# Tuning a minibinder against a TspO/MBR related protein

The starting design is an 88-residue minibinder that rests its first and third helices against a largely helical surface of its target, a TspO/MBR related protein from Staphylococcaceae.

Target sequence: MKPIIQFVFHLVTPLILGKAVGKLSTKSAPRQYKKLKQPPFAPPRKIFAPMWTFLYLTMGLAHALVKRKGDRKASRLFKVHLMINYTWSFLFFRLRKRQLALVNSIMIWVTMYAVLVKFFKVSRLAGIILLPYTLWTTFAAYLTLGSWYLNRAK

Starting design: QSLIEFVIFIMARSDNPITRAGAPKMKRIVDKYDAILAPLRAKLAALRAKYGDPDHPEVVAQEDEVNDVEDEELEQLLRIMMYFYFND

Backbone model:
Amino acid sequence: MKPIIQFVFHLVTPLILGKAVGKLSTKSAPRQYKKLKQPPFAPPRKIFAPMWTFLYLTMGLAHALVKRKGDRKASRLFKVHLMINYTWSFLFFRLRKRQLALVNSIMIWVTMYAVLVKFFKVSRLAGIILLPYTLWTTFAAYLTLGSWYLNRAK
Amino acid sequence: QSLIEFVIFIMARSDNPITRAGAPKMKRIVDKYDAILAPLRAKLAALRAKYGDPDHPEVVAQEDEVNDVEDEELEQLLRIMMYFYFND
């Protein structure tokens, strides 16, 4: 029973932390987002919250599977990546440091593929579960770069 | 909120004694802010009944105060959860 409690802890905690980070970092986000030009295919703001809920749950599940197999290196890399992920919200929305947010997005993208490779080596299921997040982070990098480019003179 | 209480419940049952110690710390913060927020929320409810207009300046000001205090609670809870999650 205690292993299942630990599994649930690692499954849900990235989502709970992500929701807290999102709330605290985006107090002015509606005004900020409205003022920025967006690249083609940018989704409406209302899509981001449910999308991140789904993605944090898949990330938590994939990490819980890897953690249960005892691989400390894969788990540590995932946690480093997760810290970089949470930092983006504060750089972009609260601190309004769009260049640093762009650099941060590149770090997210690079570290995410490193995590994906390690997760596949530990558990094929964990790697597969992480794939939707990898696709989303690639698209998010496009959105971040496009937003930066279109608003660079401002 | 129910997610925070769920996390407190899970942490209290963790095999990691450091994580278990976090649960009462988070509970104390929740209880502290519940006490602080109770009169502020009562005042907000009274202002809403008095003016009836959700956009009335006094109602909006009280909503902002309640939200600012809720954000203080969330910041403290986030620091604790970060510490214990990333050290577990």
């Amino acid at each position: 029973m205690k292993p299942i409690i630990q599994f649930v802890f690692h499954l849900v905690t990235p989502l709970i932390l992500g929701k807290a980070v999102g709330k605290l970092s985006t107090k002015s986000a509606p005004r900020q987002y409205k003022k920025l030009k967006q690249p083609p295919f940018a989704p409406p703001r209302k899509i981001f919250a449910p999308m991140w809920t789904f993605l944090y749950l898949t990330m938590g599940l994939a990490h819980a599977l890897v953690k249960r197999k005892g691989d400390r290196k894969a788990s540590r890399l995932f946690k480093v990546h997760l810290m970089i992920n949470y930092t983006w919200s504060f750089l972009f929305f609260r601190l309004r440091k769009r260049q640093l947010a762009l650099v941060n997005s590149i770090m997210i993208w690079v570290t995410m593929y490193a995590v994906l490779v390690k997760f596949f080596k530990v558990s094929r299921l964990a790697g597969i579960i992480l794939l939707p997040y990898t696709l989303w982070t690639t698209f998010a990098a496009y959105l971040t770069l496009g937003s930066w480019y279109l608003n660079r003179a401002k | 909120q129910s997610l925070i209480e769920f996390v407190i419940f899970i942490m209290a049952r963790s095999d990691n004694p450091i994580t278990r110690a976090g649960a009462p710390k988070m509970k104390r913060i929740v209880d502290k802010y519940d006490a602080i927020l109770a009169p502020l929320r009562a005042k907000l409810a009274a202002l809403r009944a008095k003016y009836g207009d959700p956009d009335h300046p006094e109602v909006v000001a009280q909503e902002d105060e309640v939200n600012d205090v809720e954000d203080e609670e969330l910041e403290q809870l986030l620091r604790i959860m970060m510490y214990f999650y990333f050290n577990d």

The binder's first helix lies along target Ile5, Val8, Phe9 and Ile16. Its third helix runs from target Lys23 and Lys27, past Leu17, to Lys79 and Met83. Nothing here is measured in a laboratory: the structures are computed, and each effect is judged from the modelled interface.

Each mutant adds one substitution to the best design so far, called the reference, and is compared with it.

## 1. p.Val7Leu

Binder Val7, in the first helix, touches target Ile16. What does the longer leucine do?

Result: Predicted binding is improved, and this mutant becomes the reference. Leu7 reaches target Phe9 as well as Ile16, while binder Leu3 gains target Ile16 and Lys19, and binder Ile10 gains target Val8. The extra carbon probably seats the helix more snugly.

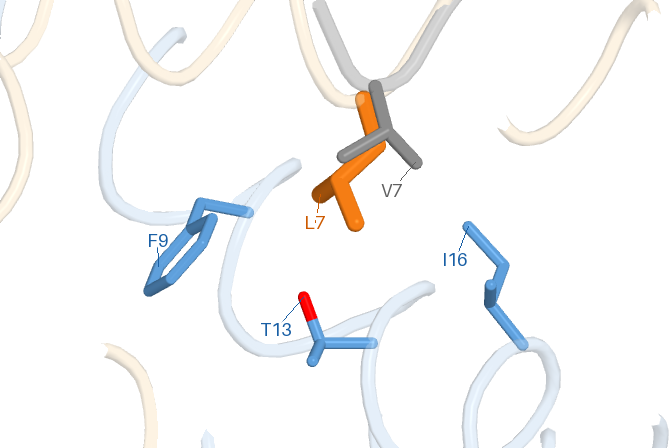
The p.Val7Leu site, with the old side chain gray, the new one orange, and target Phe9, Thr13 and Ile16 blue. The close-ups each come from a single predicted structure, whose polar contacts are dashed; the text counts only contacts that most of the models share.

## 2. p.Asp88Asn

Asp88, in the binder's terminal loop, touches target Phe9, hydrogen-bonds to His10 and has a backbone hydrogen bond with Lys67. How does its neutral counterpart, asparagine, compare?

Result: The mutant ranks worse. Asn88 keeps the links to target Phe9 and Lys67, so the loss of the charge or of the His10 bond may be responsible.

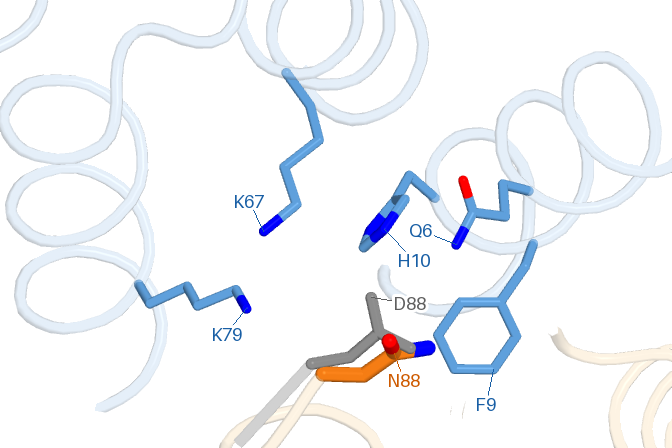
Substitution p.Asp88Asn beside target Phe9, His10 and Lys67.

## 3. p.Leu78Phe

In the third helix, binder Leu78 rests against target Val21. What follows from an aromatic ring here?

Result: Predicted binding is essentially unchanged, and Leu78 stays. Phe78 spans target Leu17, Ala20, Val21 and Leu24, but binder Asp71 loses touch with Leu24. Gain and loss may cancel.

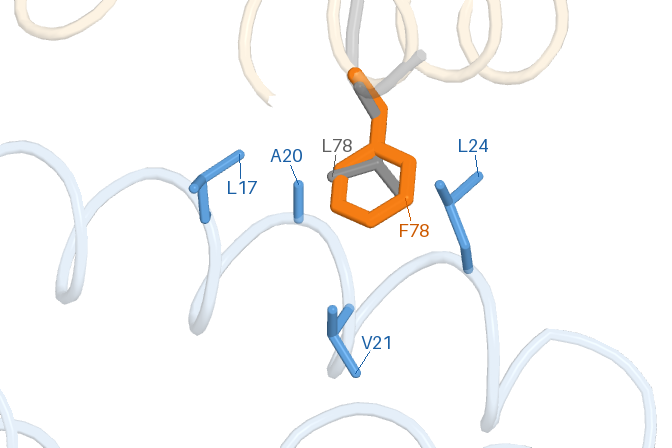
Substitution p.Leu78Phe among target Leu17, Ala20, Val21 and Leu24.

## 4. p.Asp88His

Binder Asp88 engages target Phe9, His10 and Lys67. What if histidine takes its place?

Result: The substitution is predicted to impair binding. His88 only grazes target Lys67 and Lys79, suggesting that this mostly neutral ring gives up aspartate's interactions with little in return.

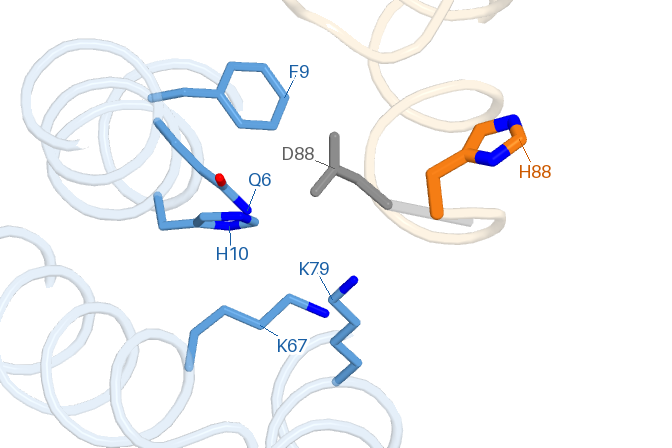
Substitution p.Asp88His with target Phe9, His10, Lys67 and Lys79.

## 5. p.Leu3Ile

Binder Leu3, early in the first helix, meets target Ile16 and Lys19. Does moving its branch point, as isoleucine does, matter?

Result: The ranking hardly moves, so Leu3 remains. Ile3 touches only target Ile16, and binder Asp15 loses its salt bridge to target Lys2. Both lost contacts seem to count for little.

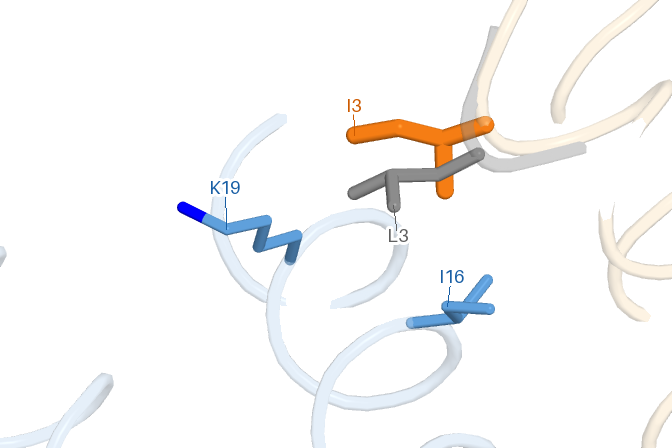
Substitution p.Leu3Ile next to target Ile16 and Lys19.

## 6. p.Tyr85His

Binder Tyr85, in the third helix, nestles among target Phe9, Thr13, Pro14, Leu17, Lys79 and Leu82, with a backbone hydrogen bond to Lys79. How does histidine fare?

Result: Predicted binding is reduced. His85 retains only target Thr13 and Leu17. The smaller, more polar ring probably cannot bridge this largely hydrophobic space between target helices.

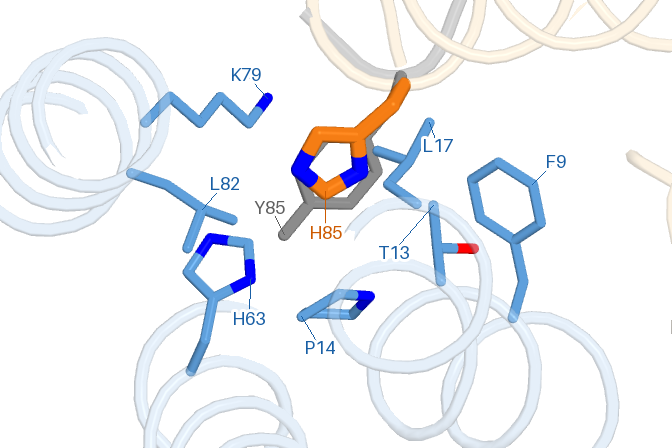
Substitution p.Tyr85His amid target Phe9, Thr13, Pro14, Leu17, Lys79 and Leu82.

## 7. p.Ala23Gly

Binder Ala23, in the second helix, has no consistent contact with the target. What happens without its methyl group?

Result: This mutant ranks worse. Gly23 has no lasting target contact either, so contacts do not explain the drop. Glycine's flexibility may destabilize the helix.

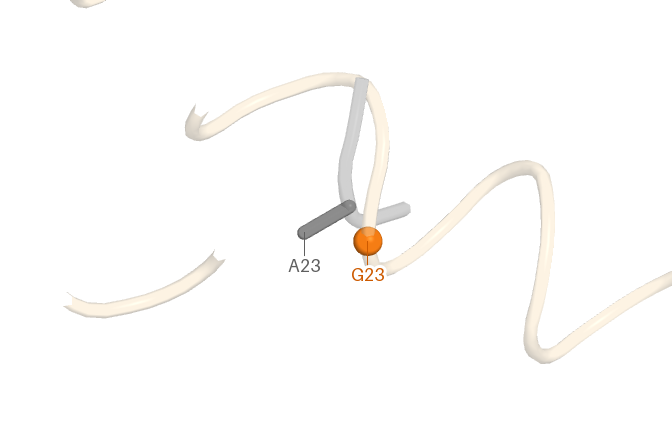
Substitution p.Ala23Gly, with no target residue near enough to draw.

## 8. p.Ile10Glu

Binder Ile10, in the first helix, lies against target Val8 and Phe9. What is the effect of glutamate?

Result: Binding is predicted to be impaired. Glu10 keeps only target Phe9. Binder Ser14, Met81 and Met82 lose target Gln6, Ile16 and Leu17, respectively, though binder Phe86 gains a backbone hydrogen bond to target Arg76. A charge on this nonpolar patch likely disturbs the wider fit.

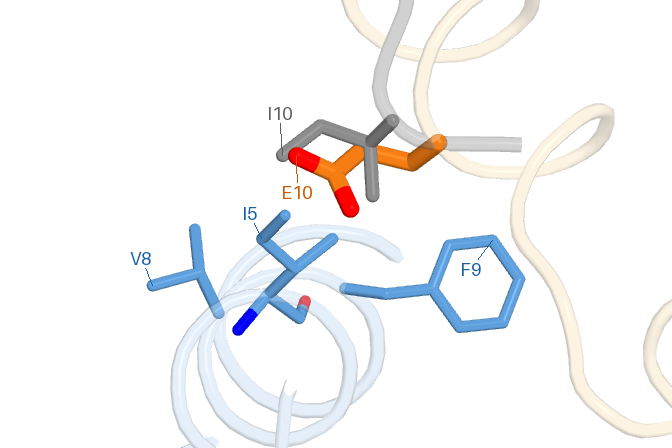
Substitution p.Ile10Glu facing target Ile5, Val8 and Phe9.

## 9. p.Asp15Tyr

Binder Asp15, in the loop after the first helix, leans on target Lys2 and forms a salt bridge with it. What does tyrosine change?

Result: The two designs rank about level, and Asp15 is kept. Tyr15 touches target Gln6 instead. Either the salt bridge contributes little or the new contact offsets its loss.

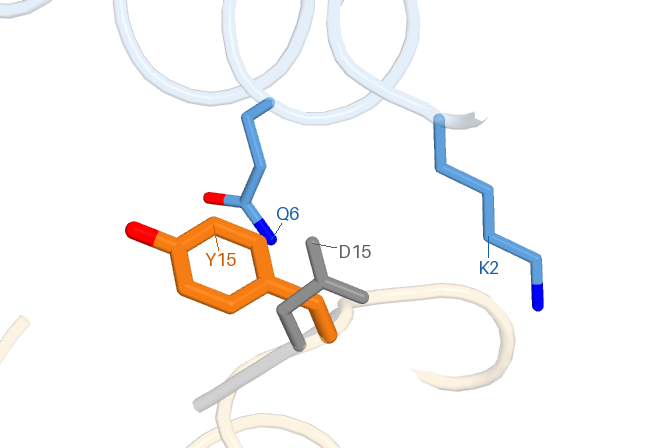
Substitution p.Asp15Tyr near target Lys2 and Gln6.

## 10. p.Asp88Val

Binder Asp88 combines contact with target Phe9 and hydrogen bonds to His10 and Lys67. How does a small hydrophobic residue compare?

Result: Valine ranks worse. It preserves the target Phe9 contact and the Lys67 backbone bond, but loses His10. As with asparagine, nothing appears to make up for the missing carboxylate.

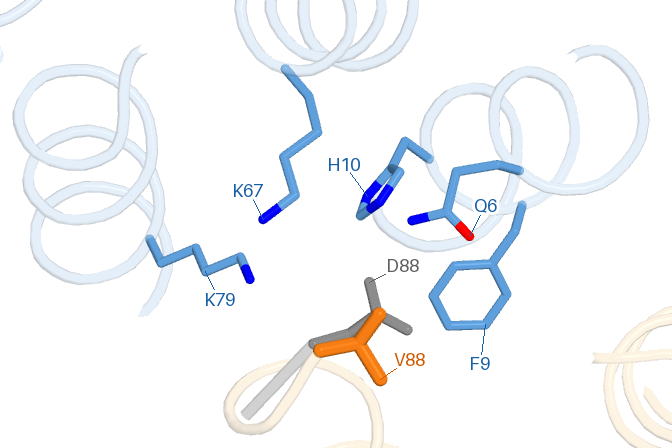
Substitution p.Asp88Val alongside target Phe9, His10 and Lys67.

## 11. p.Asn67Trp

Binder Asn67, in the third helix, hydrogen-bonds to target Lys23. What comes of putting tryptophan here?

Result: Predicted binding is reduced. Trp67 lies against target Arg31 and drops the bond to Lys23. A small polar group may suit this positively charged edge better than a bulky ring.

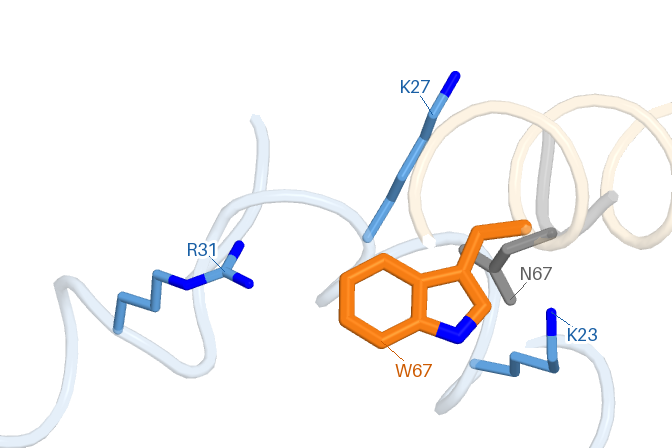
Substitution p.Asn67Trp with target Lys23, Lys27 and Arg31.

## 12. p.Asp88Glu

What if binder Asp88, the partner of target Phe9, His10 and Lys67, is lengthened to glutamate?

Result: Predicted binding is about the same, and Asp88 stays. Glu88 holds target Phe9 and Lys67 but loses His10, just as asparagine and valine do. Since those rank worse, the negative charge probably matters more than that hydrogen bond.

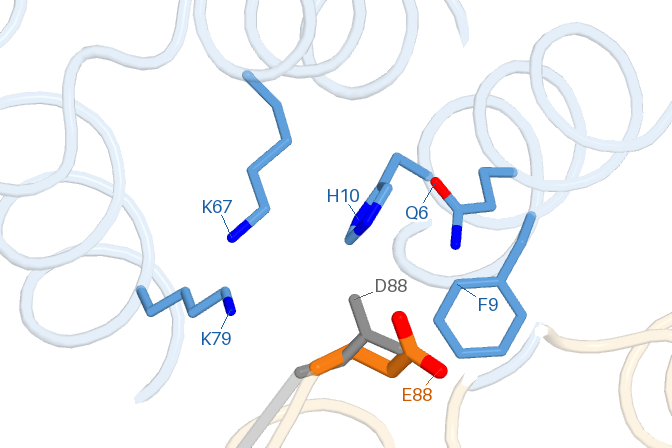
Substitution p.Asp88Glu beside target Phe9, His10, Lys67 and Lys79.

## 13. p.Leu74Thr

Binder Leu74, in the third helix, contacts target Ala20, Lys23 and Leu24. How does the smaller, more polar threonine do?

Result: It ranks better, and the mutant is the new reference. Thr74 keeps the same partners, while binder Leu78 now reaches target Ala20. Less bulk may let the helices settle closer.

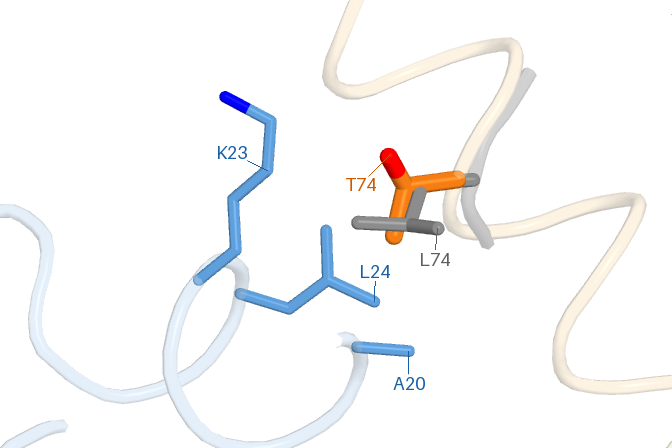
Substitution p.Leu74Thr against target Ala20, Lys23 and Leu24.

## 14. p.Ile10Asp

In this reference, binder Ile10 touches target Ile5, Val8 and Phe9. What does aspartate do there?

Result: The mutant ranks far worse. Asp10 still meets target Ile5 and Phe9 and hydrogen-bonds to the Phe9 backbone, but loses Val8. As with glutamate, the likely cost is pulling a charge out of water onto a hydrophobic surface.

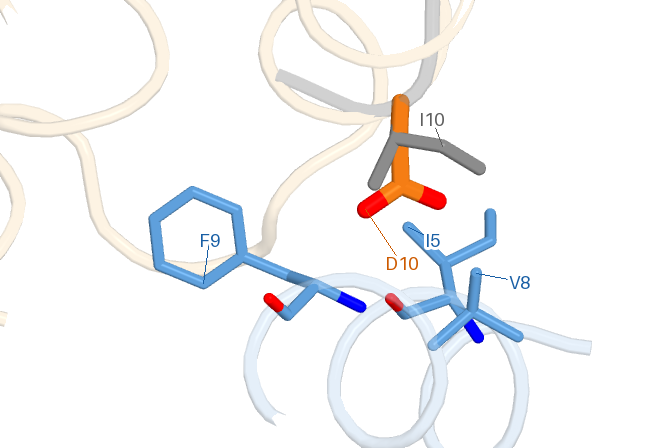
Substitution p.Ile10Asp opposite target Ile5, Val8 and Phe9.

## 15. p.Asp88Tyr

Binder Asp88 still interacts with target Phe9, His10 and Lys67. How does a large aromatic side chain compare?

Result: Predicted binding is roughly unchanged, so the reference stands. Tyr88 spreads over target Gln6, Phe9 and His10 and keeps the Lys67 backbone bond. Binder Tyr85 gains target His10, while binder Ser14 and Thr19 lose target Gln6 and Phe9, respectively. Broader packing may compensate for the missing charge.

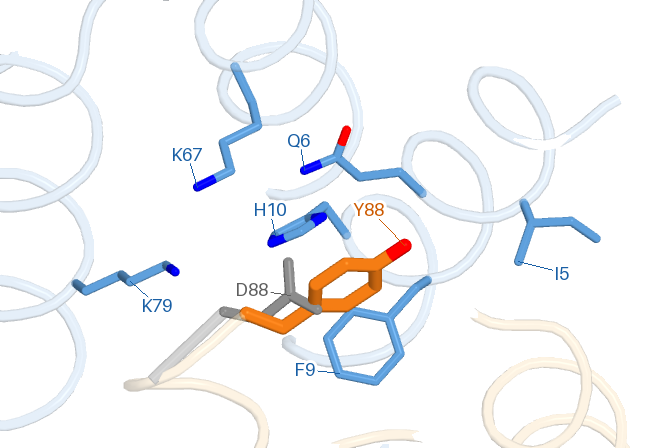
Substitution p.Asp88Tyr among target Gln6, Phe9, His10 and Lys67.

## 16. p.Asp71Asn

Binder Asp71, in the third helix, forms salt bridges with target Lys23 and Lys27 and touches Leu24. What happens when it is made neutral?

Result: The mutant ranks about the same, and Asp71 is retained. Asn71 hydrogen-bonds to target Lys23 and still touches Leu24. A polar partner seems to suffice, perhaps because water weakens these salt bridges.

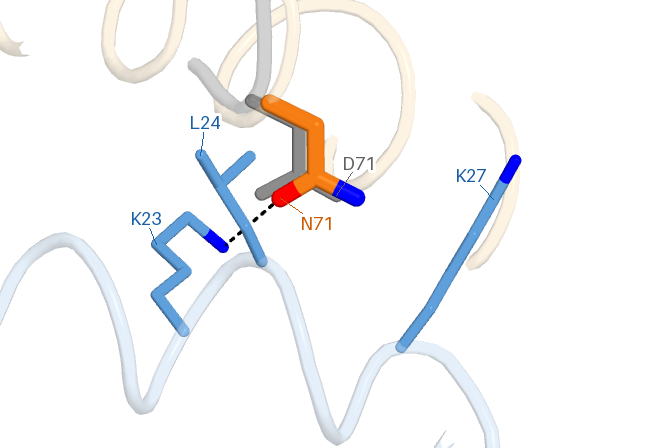
Substitution p.Asp71Asn near target Lys23, Leu24 and Lys27.

## 17. p.Phe86Met

Binder Phe86, in the third helix, sits against target Lys79 and Met83. What is the effect of flexible methionine?

Result: The substitution is predicted to improve binding and is carried forward. Met86 keeps both partners. Binder Leu78 gains target Leu17 and binder Tyr85 gains target Met83, while binder Met82 loses Leu17 and binder Asp68 loses its salt bridge to target Lys27. The pliable chain may help its neighbours pack.

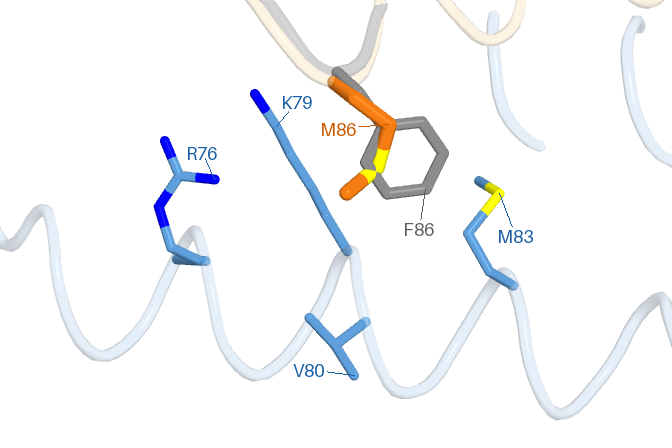
Substitution p.Phe86Met with target Arg76, Lys79, Val80 and Met83.

## What does this target want from a binder?

The best design combines p.Val7Leu, p.Leu74Thr and p.Phe86Met. It ranks far better than the start, and its interface is predicted with confidence.

Final design: QSLIEFLIFIMARSDNPITRAGAPKMKRIVDKYDAILAPLRAKLAALRAKYGDPDHPEVVAQEDEVNDVEDEETEQLLRIMMYFYMND

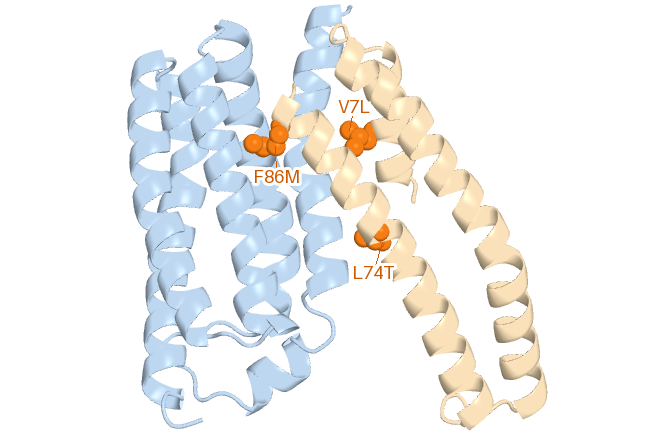
The whole final complex, with the target pale blue, the binder pale orange and side chains that differ from the start as orange spheres.

The predictions favor a hydrophobic core, with binder Leu7 and Ile10 covering target Val8, Phe9 and Ile16, and the large ring of binder Tyr85 bridging target helices. Fit appears to count for more than bulk: threonine outranks leucine at binder position 74, methionine outranks phenylalanine at 86, and phenylalanine brings no clear gain at 78.

At the edges, the predictions favor an acidic residue or tyrosine at binder position 88, and asparagine over tryptophan at 67. The salt bridges from binder positions 15 and 71 each look replaceable.

The changes to avoid in the binder, by these predictions, are an acidic residue at position 10, above all aspartate; histidine at 85; asparagine, histidine or valine at 88; and glycine at helical position 23, even though it lies away from the target.